User: A phenylalanine on one helix of PhnH, a phosphonate C-P lyase system protein, sits amid the site covered by this 67-residue minibinder. What surrounds it?

Target sequence: MMSKIEAIWLPEVQQQVFRGLMEVMSRPGKTENLSELTNNASPARALLATLLDGEVNLCDHHNLLDDADWPLLQAQKVAVEHATTILCRGDSAVDFEPLLGELSSPEHSAMIVLVVENISEGNSHLSLSGPGVNGDISVKISGLNRDWLNQREEWISSFPLGVDLLLVDDSHVMALSRTTKIEVTSWVM

Starting binder: SKKKAYEELFKNYKNKELGADAINLIKLLEFRGPIYEITIEDIEELIKDNPELLEAFKAAAKARYGN

The predicted pose of the binder on its target:
């Protein structure tokens, strides 16, 4: 098989994706457009290509990845309860308990990538506050099941334990880290 | 160790949530930063418009790396 390497597997693209991830992690609710950088690849695939290698694990809980991605990701496939990186559909209800970390090593917790319809528009309105936010900022999302936000409140209740959420649509990424306070201001459709 | 650095940061900051955000940035930096040639200075530049987070990050980096 003789094929051109997709942009998301190129180290120079991954470096820029990583910079974008650092940006959204430091600024809750900020969105970063990955389309031009990744030549319109899905942000979920781009983030996983950037973050994973043979020393880390992944649960693709809803089978969103193509079989062809796995050899290039090199991540260990694991059950969702043991995964430090989890890929899910954002419009599904939550049916698992993720790793929350340990008091001495809170970084041994899950990062959950949620694929939603749109993180710039939608009928689910959130007000974000907390570290990295002056006052409150408003975000609008479509294609997110509210169960994720309800379950998140339980998962982060014993600070510093918890999980971090990365929301992606077809072009953008946004982070809802465990320290971000979320108020739902309008009903999710 | 990373454990000691995290405990030191939480002990030294009144706002533990700021400390956790700084630790998350350190975590990402250590995880993939060397591979992508991202430095402590790159992160400081990224967050320079948030002086409370910048201060927490500098303290976390000093505790972790002795600088």
């Amino acid at each position: 098989m003789m094929s051109k390497i997709e942009a998301i597997w190129l180290p120079e693209v991954q470096q820029q994706v990583f910079r974008g991830l650092m940006e959204v992690m430091s600024r809750p609710g900020k969105t970063e457009n990955l389309s031009e950088l990744t030549n319109n690849a899905s942000p979920a695939r781009a983030l996983l290509a950037t973050l994973l290698d043979g020393e880390v694990n992944l649960c693709d809980h809803h089978n969103l990845l193509d079989d062809a991605d796995w050899p290039l990701l090199q991540a260990q496939k694991v059950a969702v309860e043991h995964a430090t990186t989890i890929l899910c559909r954002g419009d599904s209800a939550v049916d698992f308990e993720p790793l929350l970390g340990e008091l001495s090593s809170p970084e041994h917790s899950a990062m959950i990538v949620l694929v939603v319809e749109n993180i710039s528009e939608g009928n689910s309105h959130l007000s974000l506050s907390g570290p990295g936010v002056n006052g409150d900022i408003s975000v609008k999302i479509s294609g997110l099941n509210r169960d994720w936000l309800n379950q998140r409140e339980e998962w982060i209740s014993s600070f510093p334990l918890g999980v971090d959420l990365l929301l992606v649509d077809d072009s953008h990424v946004m982070a809802l880290s465990r320290t971000t306070k979320i108020e739902v201001t309008s009903w999710v459709m | 160790s990373k454990k000691k650095a995290y405990e030191e940061l939480f002990k030294n900051y009144k706002n533990k949530e700021l400390g956790a955000d700084a630790i998350n940035l350190i975590k990402l930096l250590e995880f993939r930063g060397p591979i992508y040639e991202i430095t402590i200075e790159d992160i400081e530049e990224l967050i320079k418009d948030n002086p409370e987070l910048l201060e927490a990050f500098k303290a976390a980096a000093k505790a972790r790396y002795g600088n």

Model: That residue, target Phe18, forms a hydrophobic patch with Met22 and Met25. The site also includes charged Arg19, Arg27 and Asp53, and loops bearing Pro131 and Phe159. The structures and binding effects here are computational estimates that only experiments could confirm. Each candidate is compared with the template, the best binder so far.

User: What do the binder replacements Tyr6Lys and Leu46Lys do?

Model: Predicted binding is reduced. Tyr6 rests against target Pro106 and Glu107, and Leu46 against target Met22 and Glu23. Lysine may cover the methionine poorly, but the candidate has no reliable pose to check.

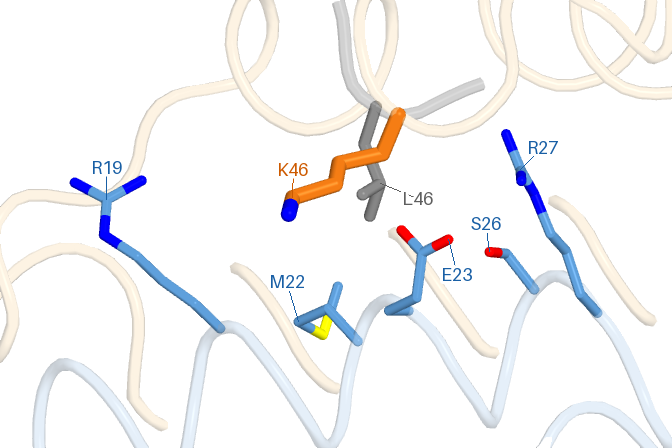
Leu46Lys near target Met22, Glu23 and Arg27, with the old side chain gray, the new one orange and target residues blue. Here and below, any dashes link polar atoms that lie close in one sampled model; some don't hold up in repeat predictions, and the text doesn't count them.

User: What about Arg32Met with Ile38Tyr?

Model: The calculation disfavors the pair. Arg32 lies on target Phe18, hydrogen-bonds to the Thr50 backbone and forms a salt bridge with Asp53, which methionine cannot do. Tyrosine might also crowd target Phe18 and Arg19, where Ile38 fits. The new arrangement is uncertain.

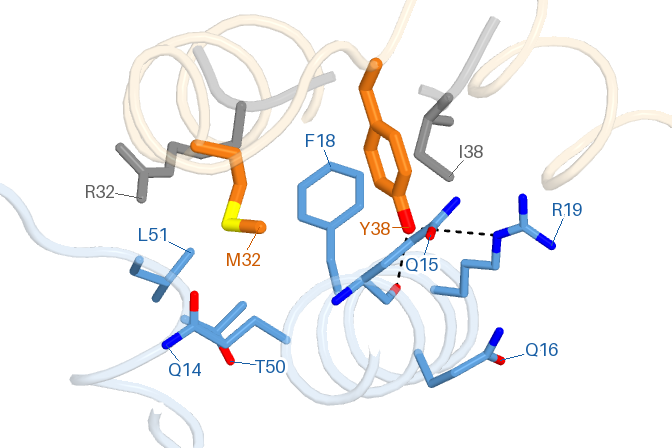
Arg32Met and Ile38Tyr near target Phe18, Arg19 and Thr50.

User: And Lys3Gln with Arg32Leu?

Model: This is a poorer predicted binder, with no dependable placement. Leucine offers target Asp53 no positive charge, though replacing Lys3, which touches target Ser104, could also contribute.

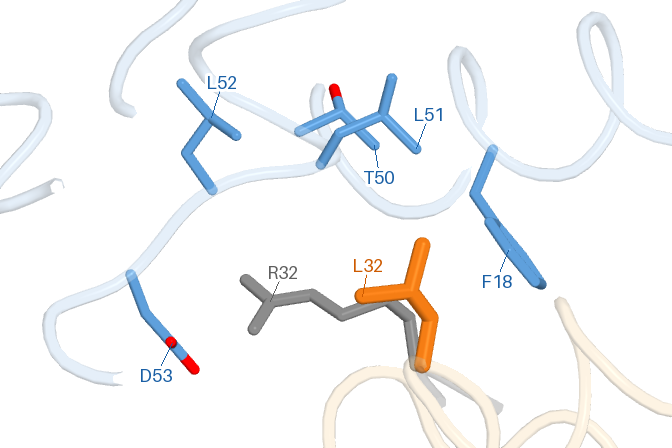
Arg32Leu beside target Phe18, Thr50 and Asp53.

User: How do Asp42Tyr and Leu53Ile fare?

Model: Predicted binding is essentially unchanged, so the template stays. Tyr42 packs against target Arg19 in place of aspartate's salt bridge. Leu53 grazes target Ser26, whereas isoleucine reaches Pro131. Binder Glu17 leaves that proline and pairs with target Lys181, while binder Leu18 settles against the proline. Gains and losses may cancel.

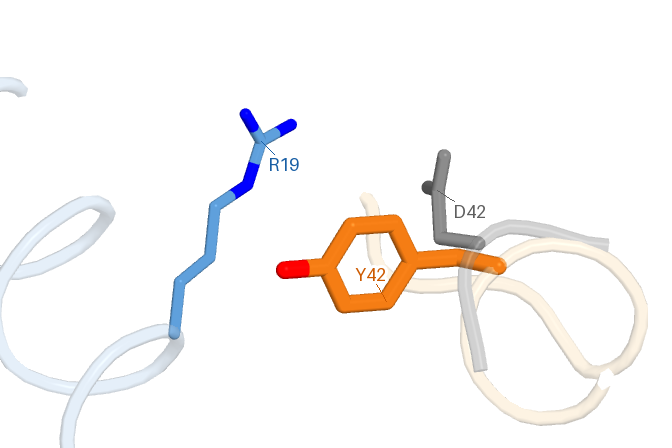
Asp42Tyr next to target Arg19.

User: What happens with Glu17Arg and Arg32Ala?

Model: The predicted effect is negative, and the pose is unresolved. Alanine cannot reach Arg32's polar partners. Glu17 lies against target Pro131, Phe159 and Thr179, where arginine might be repelled by nearby Lys181. Either could be responsible.

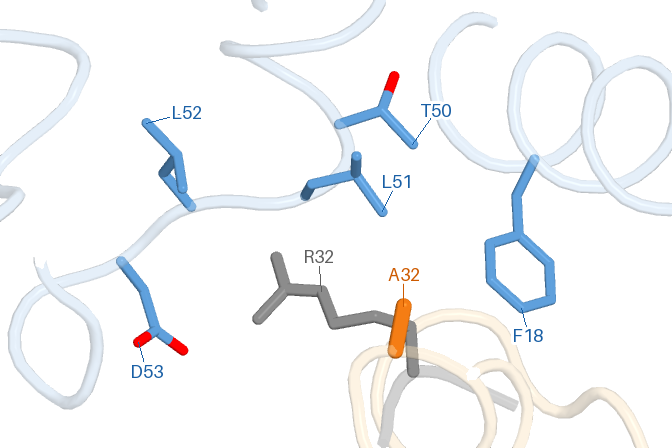
Arg32Ala with target Phe18, Thr50 and Asp53.

User: What of Leu18Lys with Leu29Ala?

Model: Together they are expected to reduce affinity. Binder Leu18 only brushes target Pro131, as Leu29 does target Met22, so these contacts explain little. The leucines may support the binder's own fold, but no trustworthy pose emerges.

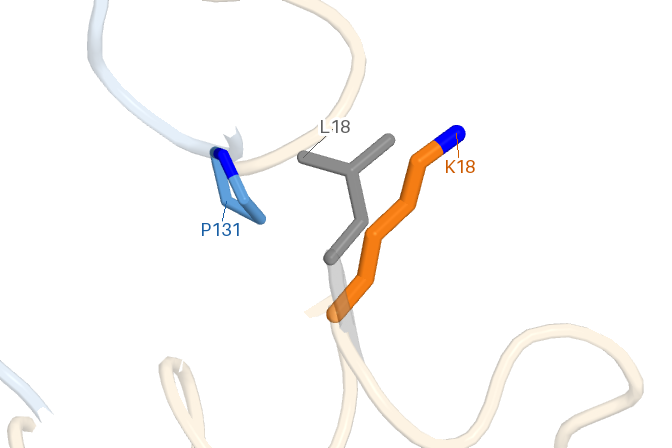
Leu18Lys near target Pro131.

User: Suppose the replacements are Glu17Asp and Leu25Ser?

Model: The candidate is disfavored by the calculation, which cannot place it confidently. Aspartate keeps Glu17's charge but shortens its reach toward target Pro131 and Phe159. Serine puts a polar group where Leu25 skims target Met22 and Ser26. Both may thin the packing.

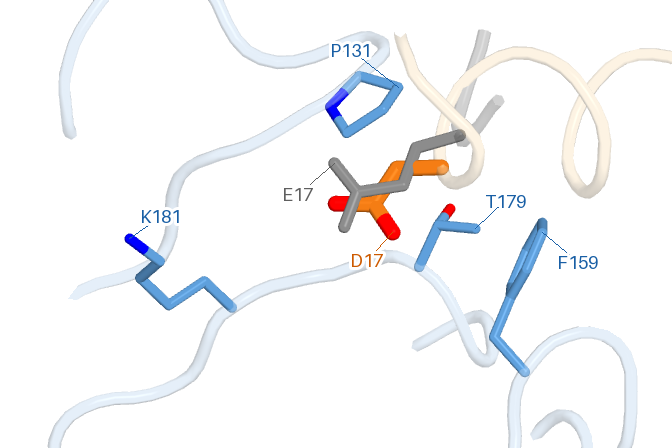
Glu17Asp among target Pro131, Phe159, Thr179 and Lys181.

User: How about Leu28Phe and Leu46Ala?

Model: Predicted binding is reduced. Leu28 nestles among target Phe18, Met22 and Met25, where a rigid ring may not fit, and alanine would cover less of Met22 than Leu46 does. Without a credible pose, both explanations are tentative.

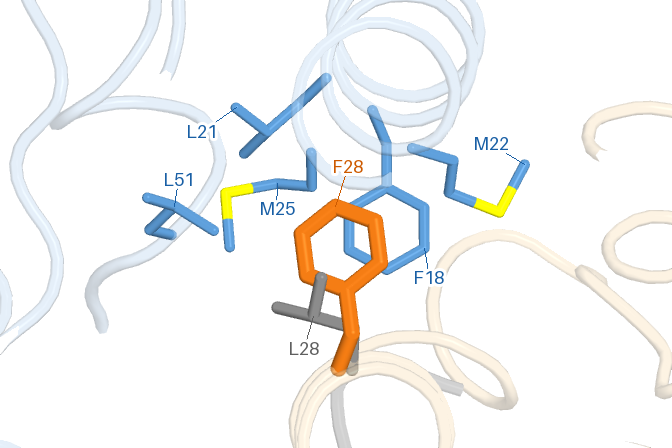
Leu28Phe facing target Phe18, Leu21, Met22 and Met25.

User: What does Tyr6His do alone?

Model: It is expected to enhance affinity, and it enters the template. Histidine keeps no lasting target contact, giving up tyrosine's packing on Pro106 and Glu107, while binder Leu25 sits more firmly on target Ser26. The smaller ring might let the binder settle differently, but the contacts do not clearly explain the gain.

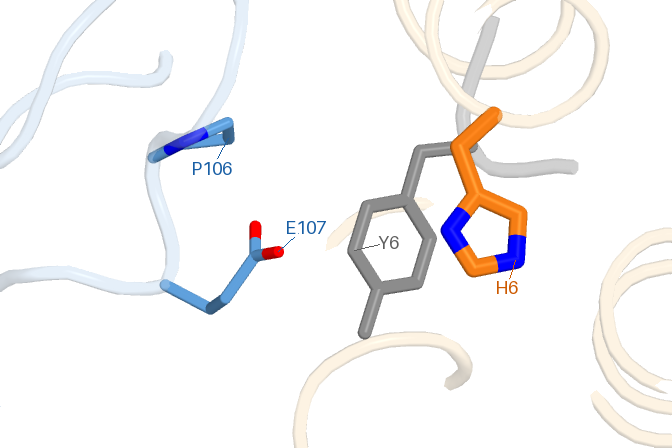
Tyr6His near target Pro106 and Glu107.

User: On that template, what about Glu7Asp with Leu46Val?

Model: The result is a poorer predicted binder of uncertain orientation. Glu7 touches target Ser104. Leu46 packs against target Met22 and Glu23, and its backbone hydrogen-bonds to Arg27. Both replacements are shorter and less suited to a helix, which could loosen these contacts.

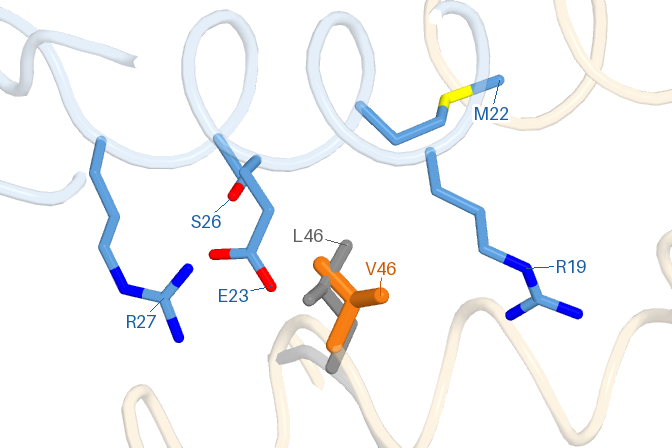
Leu46Val beside target Met22, Glu23 and Arg27.

User: And Tyr36Lys?

Model: The predicted effect is strongly negative, with no convincing pose. Tyr36 packs among target Gln14, Gln15, Phe18 and Thr50. It hydrogen-bonds to Gln14 and the Thr50 backbone, and through its own backbone to Gln15. Flexible, charged lysine presumably cannot reproduce a flat ring with a precisely placed hydroxyl.

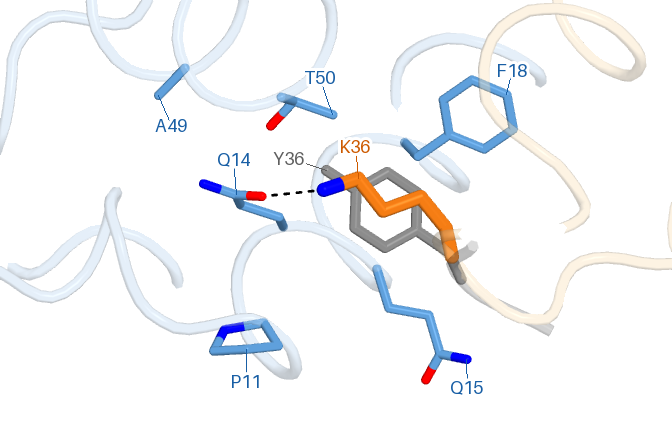
Tyr36Lys among target Gln14, Gln15, Phe18 and Thr50.

User: What about Asn24Lys with Tyr36Phe?

Model: Predicted binding is greatly reduced, and the geometry is unreliable. Phenylalanine keeps the ring but lacks the hydroxyl for hydrogen bonding to target Gln14 and Thr50. That suggests the hydroxyl matters, although replacing Asn24 also disturbs a hydrogen bond to target Asp164.

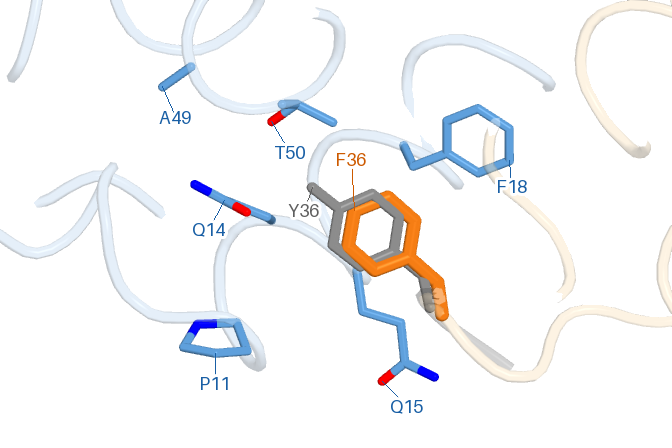
Tyr36Phe with target Gln14, Gln15, Phe18 and Thr50.

User: How do Glu7Lys and Ile38Val do?

Model: The calculation strongly disfavors them and settles on no clear pose. Lysine reverses the charge beside target Ser104, and valine trims the side chain resting on target Phe18. Those modest contacts do not explain so large a drop.

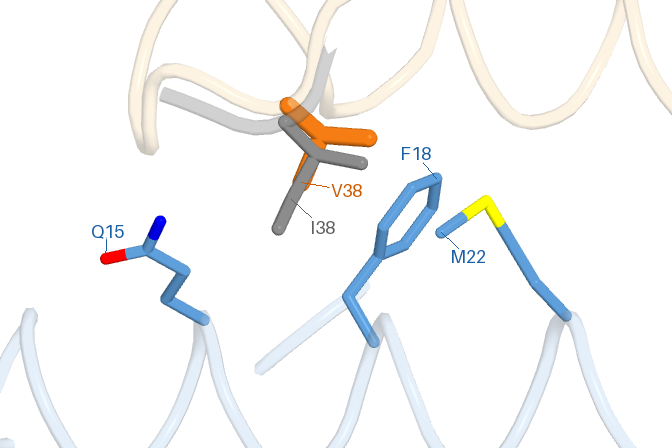
Ile38Val near target Gln15, Phe18 and Met22.

User: And Ile35Lys with Ile38Val?

Model: Predicted binding is improved, and both join the template. Val38 touches target Arg19 as well as Phe18, while neither isoleucine nor lysine at binder position 35 makes steady contact. Binder Asp42 regains its salt bridge to Arg19, and Leu18 packs on target Pro131. Binder Arg32 gains packing on target Leu51 but loses its hydrogen bond to Thr50. Since valine is acceptable here, the previous drop may stem from Glu7Lys, unless Lys35 compensates for the valine.

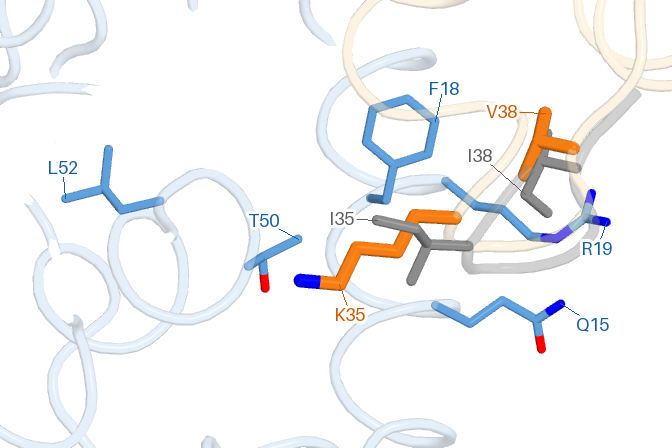
Ile38Val and Ile35Lys with target Gln15, Phe18, Arg19 and Thr50.

User: What does Phe10Tyr do?

Model: Predicted binding is about the same, and Phe10 stays. In this template it only grazes target Pro160, and tyrosine makes no persistent contact, so the added hydroxyl apparently finds no partner.

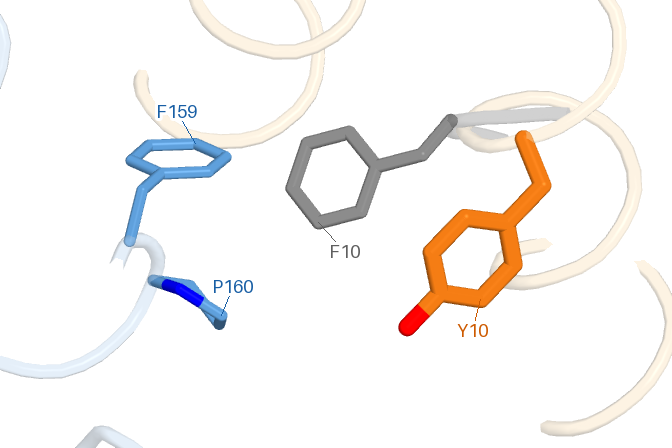
Phe10Tyr near target Phe159 and Pro160.

User: What about Phe31Leu with Tyr36Asp?

Model: This is a far poorer predicted binder, lacking a well-defined pose. Leucine offers less surface than Phe31 to target Leu51 and Val56. Aspartate removes Tyr36's ring and puts a charge near target Phe18, which could suffice, given the result with Tyr36Lys.

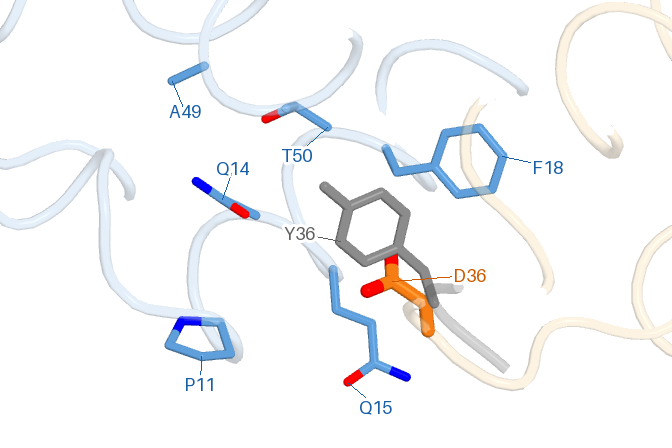
Tyr36Asp among target Gln14, Gln15, Phe18 and Thr50.

User: And Asp21Ala with Leu53Tyr?

Model: The calculation strongly favors the pair, and both are kept. Ala21 still packs on target Pro131 and Thr179, without aspartate's hydrogen bond to the threonine. Leu53 lies on target Ser26, whereas tyrosine reaches Pro131 and Gly132. The backbone of binder Glu37 gains a hydrogen bond to target Arg19, and binder Leu25 loses contact with Met22. Removing a partly buried charge and laying a ring against proline could both help, but their shares cannot be separated.

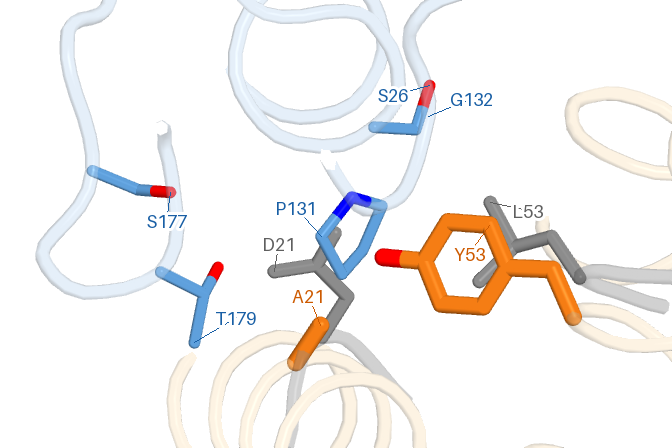
Asp21Ala and Leu53Tyr with target Ser26, Pro131, Gly132 and Thr179.

User: Which design is best overall?

Model: That one, carrying Tyr6His, Asp21Ala, Ile35Lys, Ile38Val and Leu53Tyr. It is a far better predicted binder than the start, with a confidently modelled interface.

Final binder: SKKKAHEELFKNYKNKELGAAAINLIKLLEFRGPKYEVTIEDIEELIKDNPEYLEAFKAAAKARYGN

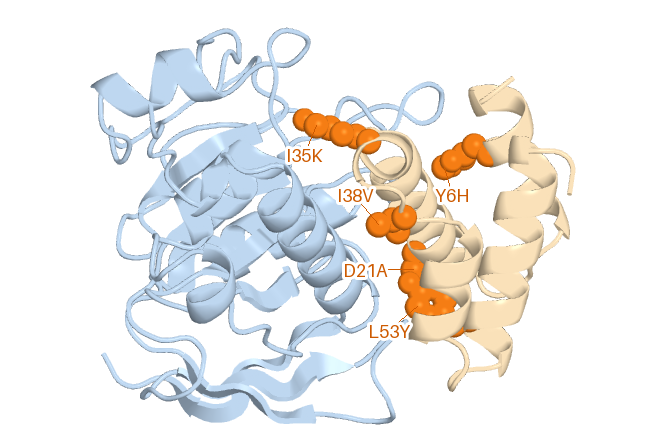
The final complex, with the target pale blue, the binder pale orange and side chains that differ from the start as orange spheres.

User: What does this target want from a binder?

Model: The predictions favor hydrophobic coverage with polar anchors around it. Binder Leu28, Val38, Ile43 and Leu46 put aliphatic side chains over target Phe18 and Met22, while binder Phe31 covers target Leu51 and Val56. The clearest preference is for tyrosine at binder position 36, with its ring by target Phe18 and its hydrogen bonds to Gln14 and Thr50.

Binder Arg32 supplies a long, positive partner for target Asp53. Binder Asp42 and Asp49 pair with target Arg19 and Arg27, although tyrosine at 42 is tolerated in one pairing. Around target Pro131, the predictions favor small, uncharged Ala21 together with aromatic Tyr53.

They argue against replacing binder Tyr36, removing Arg32's charge, shortening or charging Leu46, enlarging Leu28, or changing Glu7 or Glu17. Only the Tyr36 warning has support from a single replacement; the others come from pairs and are less certain.